Student: The target is the DED domain of rat caspase-8.

Its sequence is: DFHSCLYDIAERLGNEELAALKFLCLDHIPQKKQESINDVLVLFQRLQEEGMLEEDNLSFLKELLFHISRRDLLSRVLK

The starting nanobody is: DVQLVESGGGLVQPGGSLRLSCAASGFTLSLFATGWFRQAPGKEREFIGSIGRLVKKAFYAVSEKGRFTISRDNSKNTLYLQMNSLRPEDTAVYYCAAVDFDDEDFEYKYWGQGTLVTVSS

Computed backbone of the complex, before any changes:
Amino acid sequence: DFHSCLYDIAERLGNEELAALKFLCLDHIPQKKQESINDVLVLFQRLQEEGMLEEDNLSFLKELLFHISRRDLLSRVLK
Amino acid sequence: DVQLVESGGGLVQPGGSLRLSCAASGFTLSLFATGWFRQAPGKEREFIGSIGRLVKKAFYAVSEKGRFTISRDNSKNTLYLQMNSLRPEDTAVYYCAAVDFDDEDFEYKYWGQGTLVTVSS
Repeated sequence: DFHSCLYDIAERLGNEELAALKFLCLDHIPQKKQESINDVLVLFQRLQEEGMLEEDNLSFLKELLFHISRRDLLSRVLK
Repeated sequence: DVQLVESGGGLVQPGGSLRLSCAASGFTLSLFATGWFRQAPGKEREFIGSIGRLVKKAFYAVSEKGRFTISRDNSKNTLYLQMNSLRPEDTAVYYCAAVDFDDEDFEYKYWGQGTLVTVSS
């Protein structure tokens, strides 16, 4: 399901990739609000709260993965 | 017809700066993810950085060490690469490229013909 998919993707992303993702998300999650984001799953939760990540709207996540050179994970997102 | 045309290349001394342009025609550049690549003689094409459709922050390859800046001017349908502190090893043909995320294969599909940058004293 959707949550298992997010968990699976998060397991494959490390701290360097988390830092890159947080930088790329600054337009949606300001630096002040990023202070509590220490984990990819928390980042995904915040994107869901901002309306940027839903079961029916995966475009932003796909672009994020593309830009950090993790196109290998796109097949796990594509439906 | 979809077309990307790079310009602004030339001869520059070490330590100098150069701004490359990539003019798009036949499509709206801001609706695509776009990036810059380069290829030095005898080497494989190298990714420099990209800027997205939805992800608007530019992402850079670590090897650039903050010397390069990617920007986009939507009113001119043009992508830019500002290169500072140029070194002889930056000598290469520079290409811009675009990805149509509607294609689902997420590959750089559209390429310019390149512009040559030579860094030499």

All structures and binding effects here come from computation, with nothing measured.

What happens when the first step changes the binder's leucine 54 to isoleucine and valine 55 to alanine?

Tutor: Both sit in CDR2, the second binding loop. The starting design has no reliable placement on the target, so their contacts are unknown. The variant is expected to be a weaker binder. It cannot be placed either, leaving the loss unexplained, and the start remains the current lead.

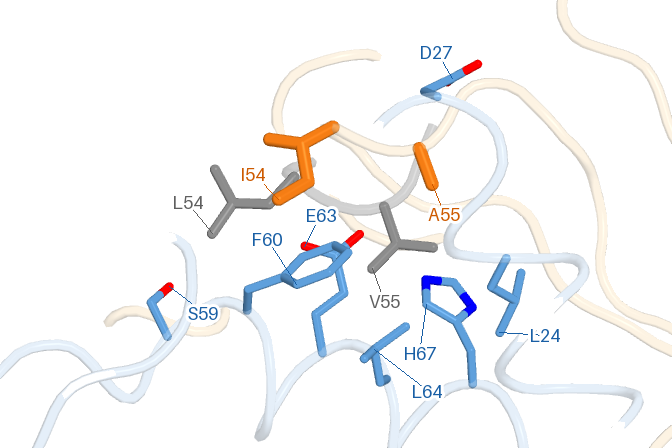
Leucine 54 to isoleucine and valine 55 to alanine, with old side chains gray, new ones orange, and target residues including Phe60, Glu63 and Leu64 blue. Throughout, dashed lines are the polar contacts of just the one model drawn; a bond that most other predictions lack is treated as absent in the text.

Student: What about alanine 33 to serine?

Tutor: Ala33 is in CDR1, with no known partners. Predicted binding stays about the same. Adding a small hydroxyl does not settle the placement, and the change is dropped.

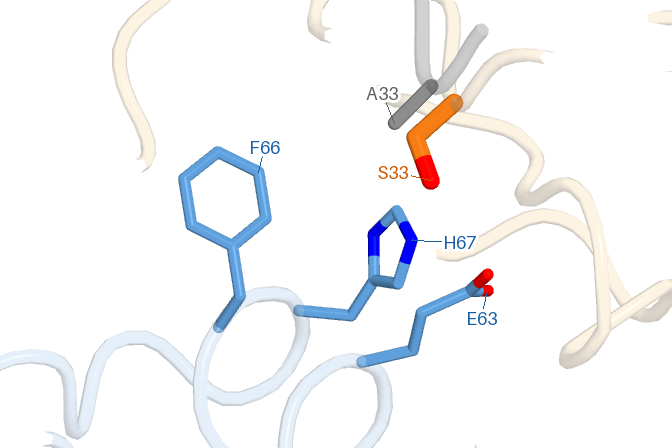
Alanine 33 to serine, with target Glu63, Phe66 and His67.

Student: And leucine 54 to isoleucine with lysine 57 to isoleucine?

Tutor: Neither CDR2 residue has dependable contacts. This variant is expected to bind much like the current lead, and its position remains uncertain. Neither change is kept.

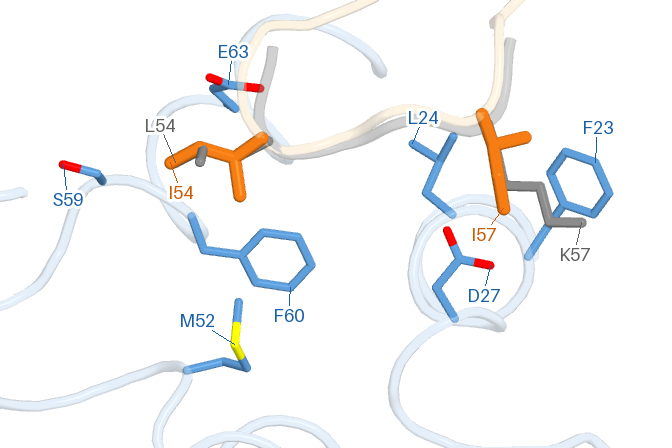
Leucine 54 and lysine 57 each to isoleucine, with target Phe23, Asp27, Phe60 and Glu63.

Student: How about leucine 54 to histidine and phenylalanine 101 to methionine?

Tutor: These replace hydrophobic residues in CDR2 and CDR3 whose partners are unresolved. The expected binding is neither stronger nor weaker. No clear interface emerges, so the current lead stays.

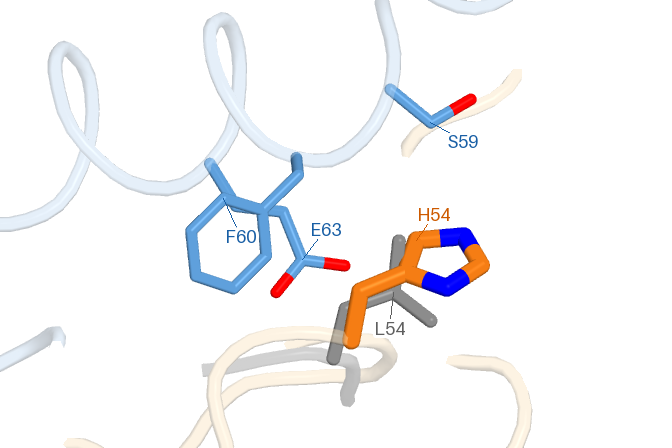
Leucine 54 to histidine, with target Ser59, Phe60 and Glu63.

Student: What of lysine 57 to serine and phenylalanine 106 to aspartate?

Tutor: What Lys57 and CDR3's Phe106 touch is unclear. A weaker binder is expected, and the pair is dropped. Losing an aromatic ring or making the loops more negative might be responsible, but there is no trustworthy pose to check.

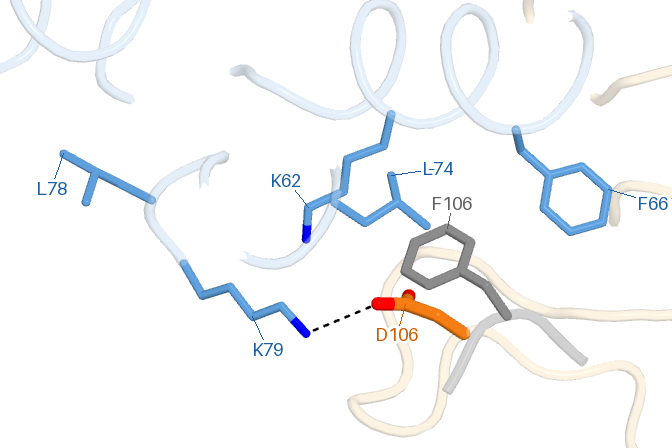
Phenylalanine 106 to aspartate, with target Phe66, Leu74 and Leu78.

Student: Suppose we change alanine 33 to threonine and leucine 54 to asparagine?

Tutor: Again the original contacts are unknown. The result is expected to be a weaker binder and is set aside. Both replacements are more polar, but neither can be blamed individually.

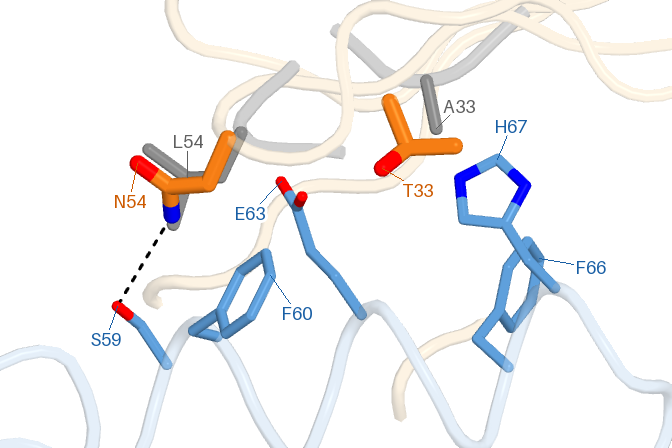
Alanine 33 to threonine and leucine 54 to asparagine, with target Phe60, Glu63 and Phe66.

Student: And valine 55 to threonine alone?

Tutor: Val55 has no assignable partners in the current lead. With threonine, the design is expected to be a weaker binder, so valine stays. The pose is still uncertain, but threonine has nearly valine's shape, with a hydroxyl replacing a methyl, which suggests this position prefers a nonpolar side chain.

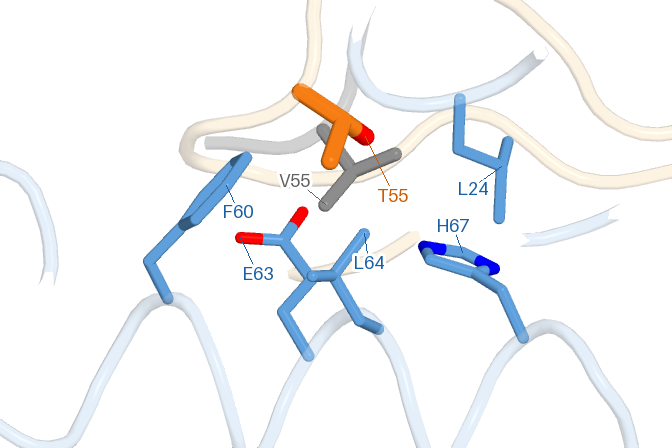
Valine 55 to threonine, with target Leu24, Phe60 and Leu64.

Student: What does lysine 57 to threonine do?

Tutor: It removes a long, charged side chain with undetermined contacts. Expected binding is essentially unchanged. The placement stays unresolved, and the start is still the current lead.

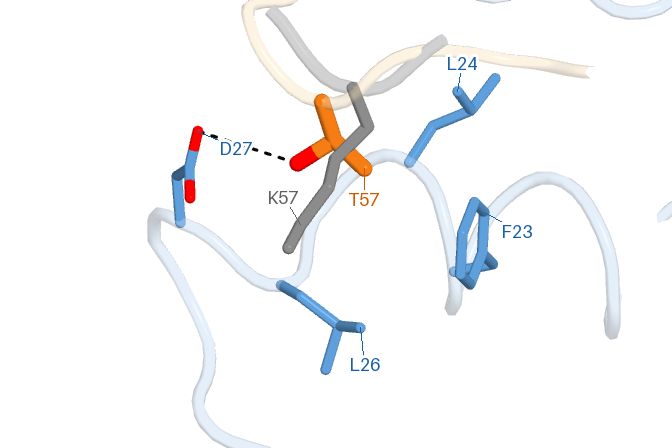
Lysine 57 to threonine, with target Phe23, Leu24 and Asp27.

Student: How do phenylalanine 59 to glutamine and glutamate 104 to isoleucine fare?

Tutor: They lie in CDR2 and CDR3 respectively, with no established partners. Together they are expected to make a weaker binder and are discarded. No dependable structure explains why.

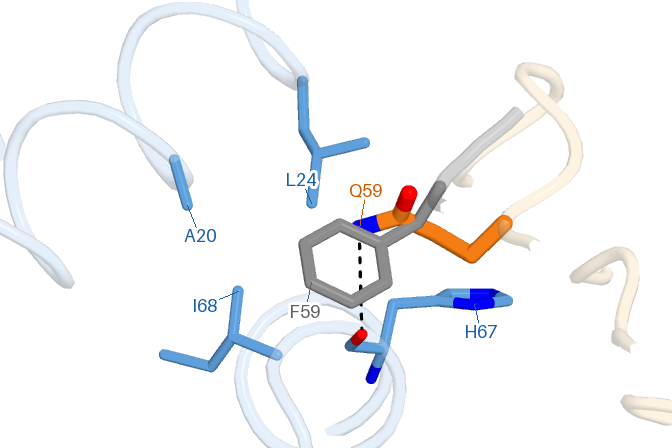
Phenylalanine 59 to glutamine, with target Leu24, His67 and Ile68.

Student: What about phenylalanine 101 to tryptophan?

Tutor: Phe101's contacts are undefined. A comparable binder is expected. The larger ring brings no clear pose and is not kept.

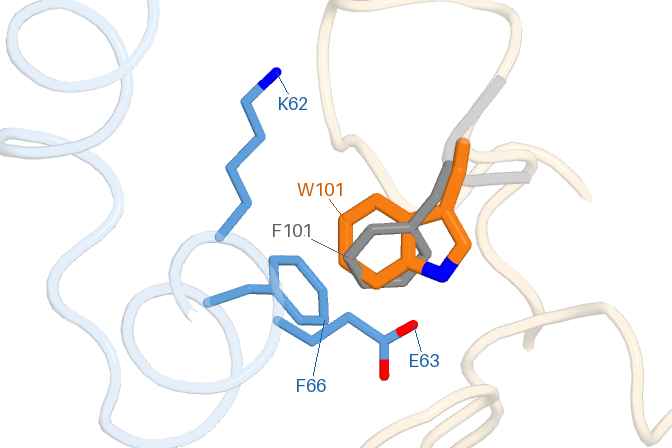
Phenylalanine 101 to tryptophan, with target Lys62, Glu63 and Phe66.

Student: And alanine 33 to valine with lysine 57 to threonine?

Tutor: Neither original residue has known contacts. This design is expected to be a stronger binder and becomes the current lead.

It also takes a defined position. Binder Val33 rests against Glu63 and Phe66 on a target helix, while binder Thr57 lies against target Phe23 and Leu24 and hydrogen-bonds to Asp27. Since Thr57 alone makes little difference, Val33 probably matters, by itself or in combination. Its branched, nonpolar side chain may reach the target's ring better than alanine or serine does.

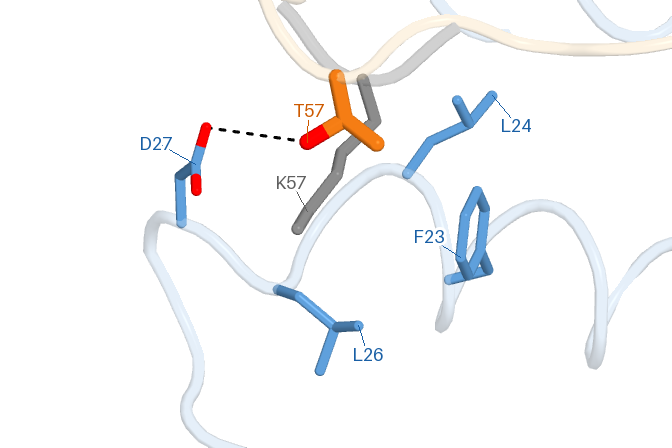
Lysine 57 to threonine, with target Phe23, Leu24, Leu26 and Asp27.

Student: From there, what about alanine 58 to proline and phenylalanine 101 to leucine?

Tutor: Ala58, in CDR2, grazes target Phe23 and Leu24, and Phe101 presses against target Lys62, Glu63 and Phe66. The pair is expected to give a stronger binder, and both carry forward.

Pro58 brushes target Phe23, and Leu101 keeps the contacts with Glu63 and Phe66. Binder Arg53 loses its salt bridge to target Glu63, so the contacts do not explain the gain. Proline might stiffen the loop, or leucine might fit more comfortably, but this step cannot separate them.

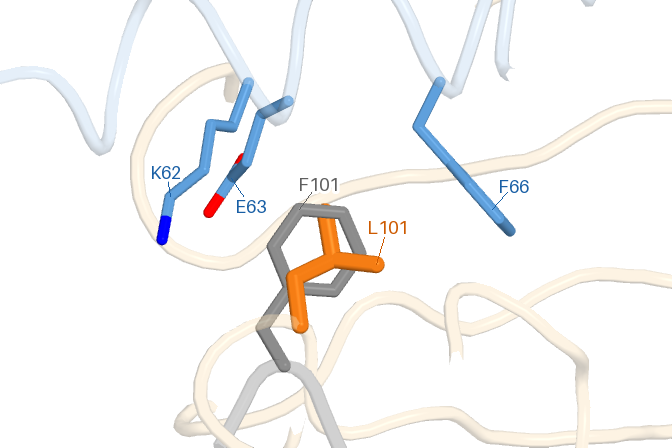
Phenylalanine 101 to leucine, with target Lys62, Glu63 and Phe66.

Student: What follows from leucine 54 to isoleucine and glutamate 104 to glycine?

Tutor: Leu54 sits against target Ser59, Phe60 and Glu63, with a backbone hydrogen bond to Glu63. Glu104 makes no lasting contact. Binding is expected to be about level, so the current lead stands.

Ile54 keeps leucine's contacts, and Gly104 has no steady partner. Binder Arg53 and Asp102 gain hydrogen bonds to target Ser59, and Leu101 reaches target Lys62. Extra contacts, then, need not improve predicted binding.

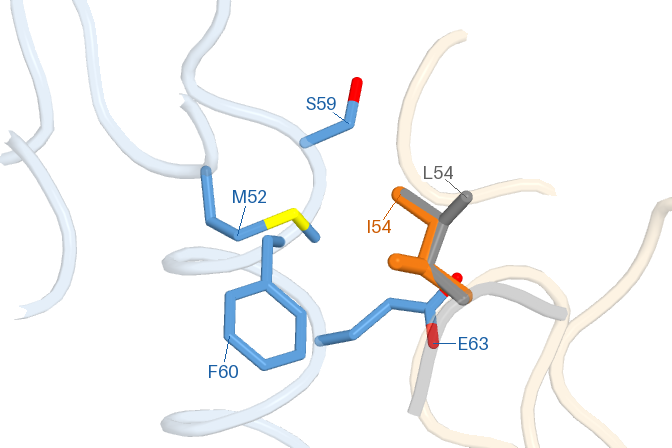
Leucine 54 to isoleucine, with target Met52, Ser59, Phe60 and Glu63.

Student: And glutamate 104 to glycine by itself?

Tutor: Glu104, as before, has no steady hold on the target. This variant is expected to be a stronger binder and becomes the current lead.

Gly104 makes no lasting contact either, but binder Asp102 gains its hydrogen bond to target Ser59. The effect is probably indirect: glycine's flexibility, or the removal of a charge from an acidic loop, may help CDR3 settle. The previous step has that bond too, and the comparison suggests that Ile54 offsets glycine's benefit.

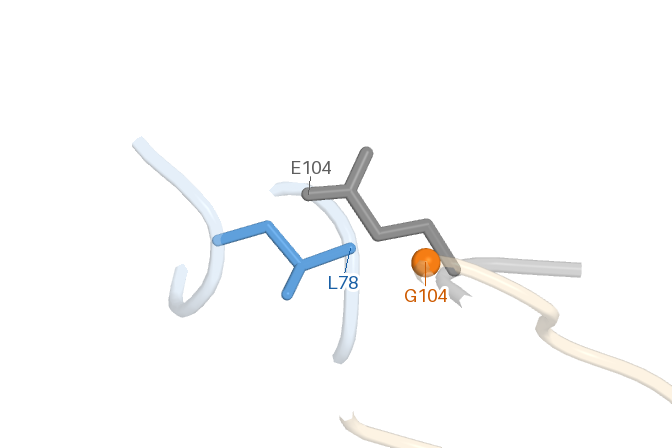
Glutamate 104 to glycine, with target Leu78.

Student: What about threonine 57 to lysine and proline 58 to alanine, restoring both starting residues?

Tutor: In the current lead, Thr57 leans on target Phe23 and Leu24, and Pro58 skims both. A similar binder is expected, so threonine and proline stay.

Lys57 contacts target Phe23 and Leu26 and forms a salt bridge with Asp27, while Ala58 keeps the light contacts. Binder Phe59 gains target Ala20, but Phe106 loses target Leu78. These shifts may balance out, and proline appears dispensable here.

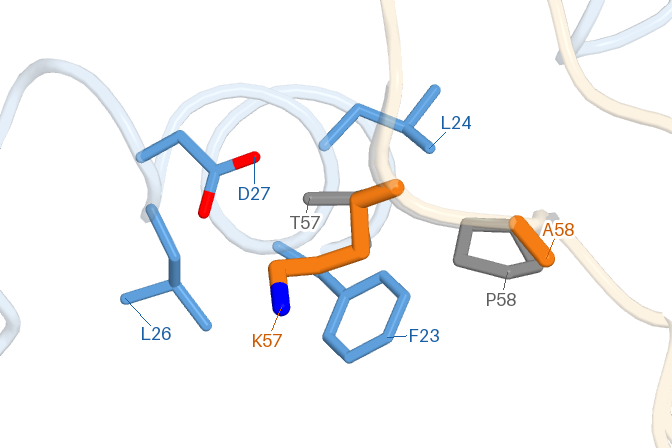
Threonine 57 to lysine and proline 58 to alanine, with target Phe23, Leu24, Leu26 and Asp27.

Student: And leucine 54 to isoleucine with threonine 57 to lysine?

Tutor: Leu54 meets target Ser59, Phe60 and Glu63, and Thr57 meets target Phe23 and Leu24. The combination is expected to be a weaker binder and is dropped.

Ile54 retains leucine's contacts, while Lys57 touches target Phe23 and Leu26 without the salt bridge. Binder Arg53 gains a hydrogen bond to target Ser59, and Phe59 reaches target Ala20. However, binder Val55 loses its packing against target Glu63 and Leu64, and Phe106 loses target Leu78. Isoleucine branches closer to the backbone and may displace neighbouring Val55, though lysine could contribute too.

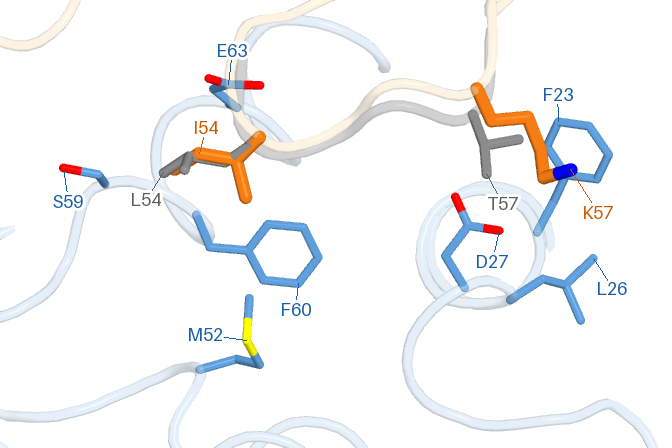
Leucine 54 to isoleucine and threonine 57 to lysine, with target Phe23, Leu26, Phe60 and Glu63.

Student: What happens with isoleucine 51 to leucine and valine 99 to tryptophan?

Tutor: Ile51, in CDR2, only just reaches target His67, and Val99, in CDR3, rests on target Phe66. This design is expected to be a far weaker binder, so the current lead holds.

Both new residues keep those partners, but binder Leu101 loses target Phe66, Asp102 loses its bond to target Ser59, and Phe106 loses target Leu78. New contacts form from binder Lys56 to target Asp27 and from Leu101 to target Ser59, plus a backbone hydrogen bond between Phe106 and target Arg71. Bulky tryptophan plausibly pushes CDR3 out of position, although its effect is not isolated.

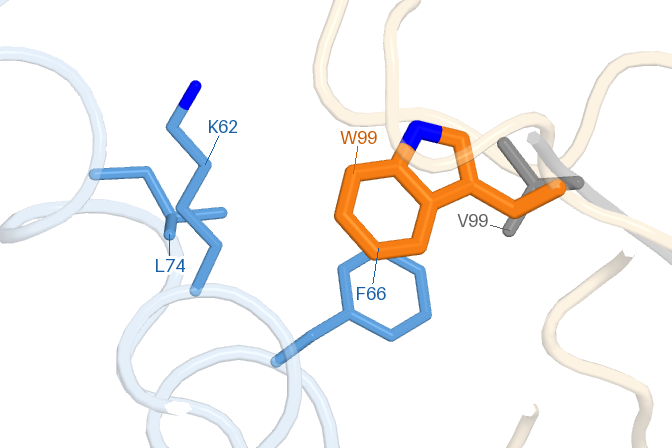
Valine 99 to tryptophan, with target Lys62, Phe66 and Leu74.

Student: Which design is best overall?

Tutor: The one combining alanine 33 to valine, lysine 57 to threonine, alanine 58 to proline, phenylalanine 101 to leucine and glutamate 104 to glycine. It is expected to be a far stronger binder than the start, with moderate confidence in its modelled interface.

Its sequence is: DVQLVESGGGLVQPGGSLRLSCAASGFTLSLFVTGWFRQAPGKEREFIGSIGRLVKTPFYAVSEKGRFTISRDNSKNTLYLQMNSLRPEDTAVYYCAAVDLDDGDFEYKYWGQGTLVTVSS

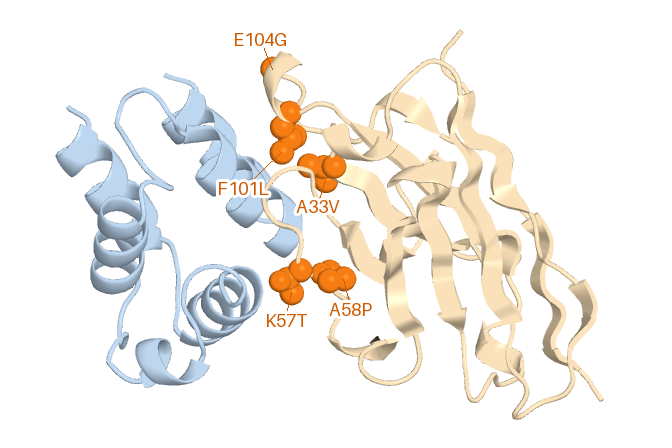
The whole final complex, with the target pale blue, the binder pale orange, and side chains that differ from the start as orange spheres.

Student: So what does this target want from a binder?

Tutor: The predictions favor nonpolar side chains fitted against its helices. Binder Val33, Val99 and Leu101, all modest in size, gather around target Phe66 alongside binder Tyr108. In CDR2, Leu54 and Val55 cover target Phe60 and Glu63, with Val55 also reaching Leu24, Leu64 and His67. Aromatic rings extend the interface: binder Phe59 meets target Leu24, His67 and Ile68, and binder Phe106 meets target Leu74, Ser75 and Leu78.

Hydrogen bonds accompany this packing. Binder residues 53 to 55 make backbone bonds with target Glu63, binder Ser50 bonds to target His67, and binder Asp102 to target Ser59. Glycine is favored over glutamate at binder position 104, while positions 57 and 58 seem more tolerant.

The predictions argue against a polar residue at binder position 55. Less certainly, because those changes come in pairs, they also discourage shrinking Val55, replacing Leu54, making Phe59 or Phe106 polar, and putting a bulky ring at position 99.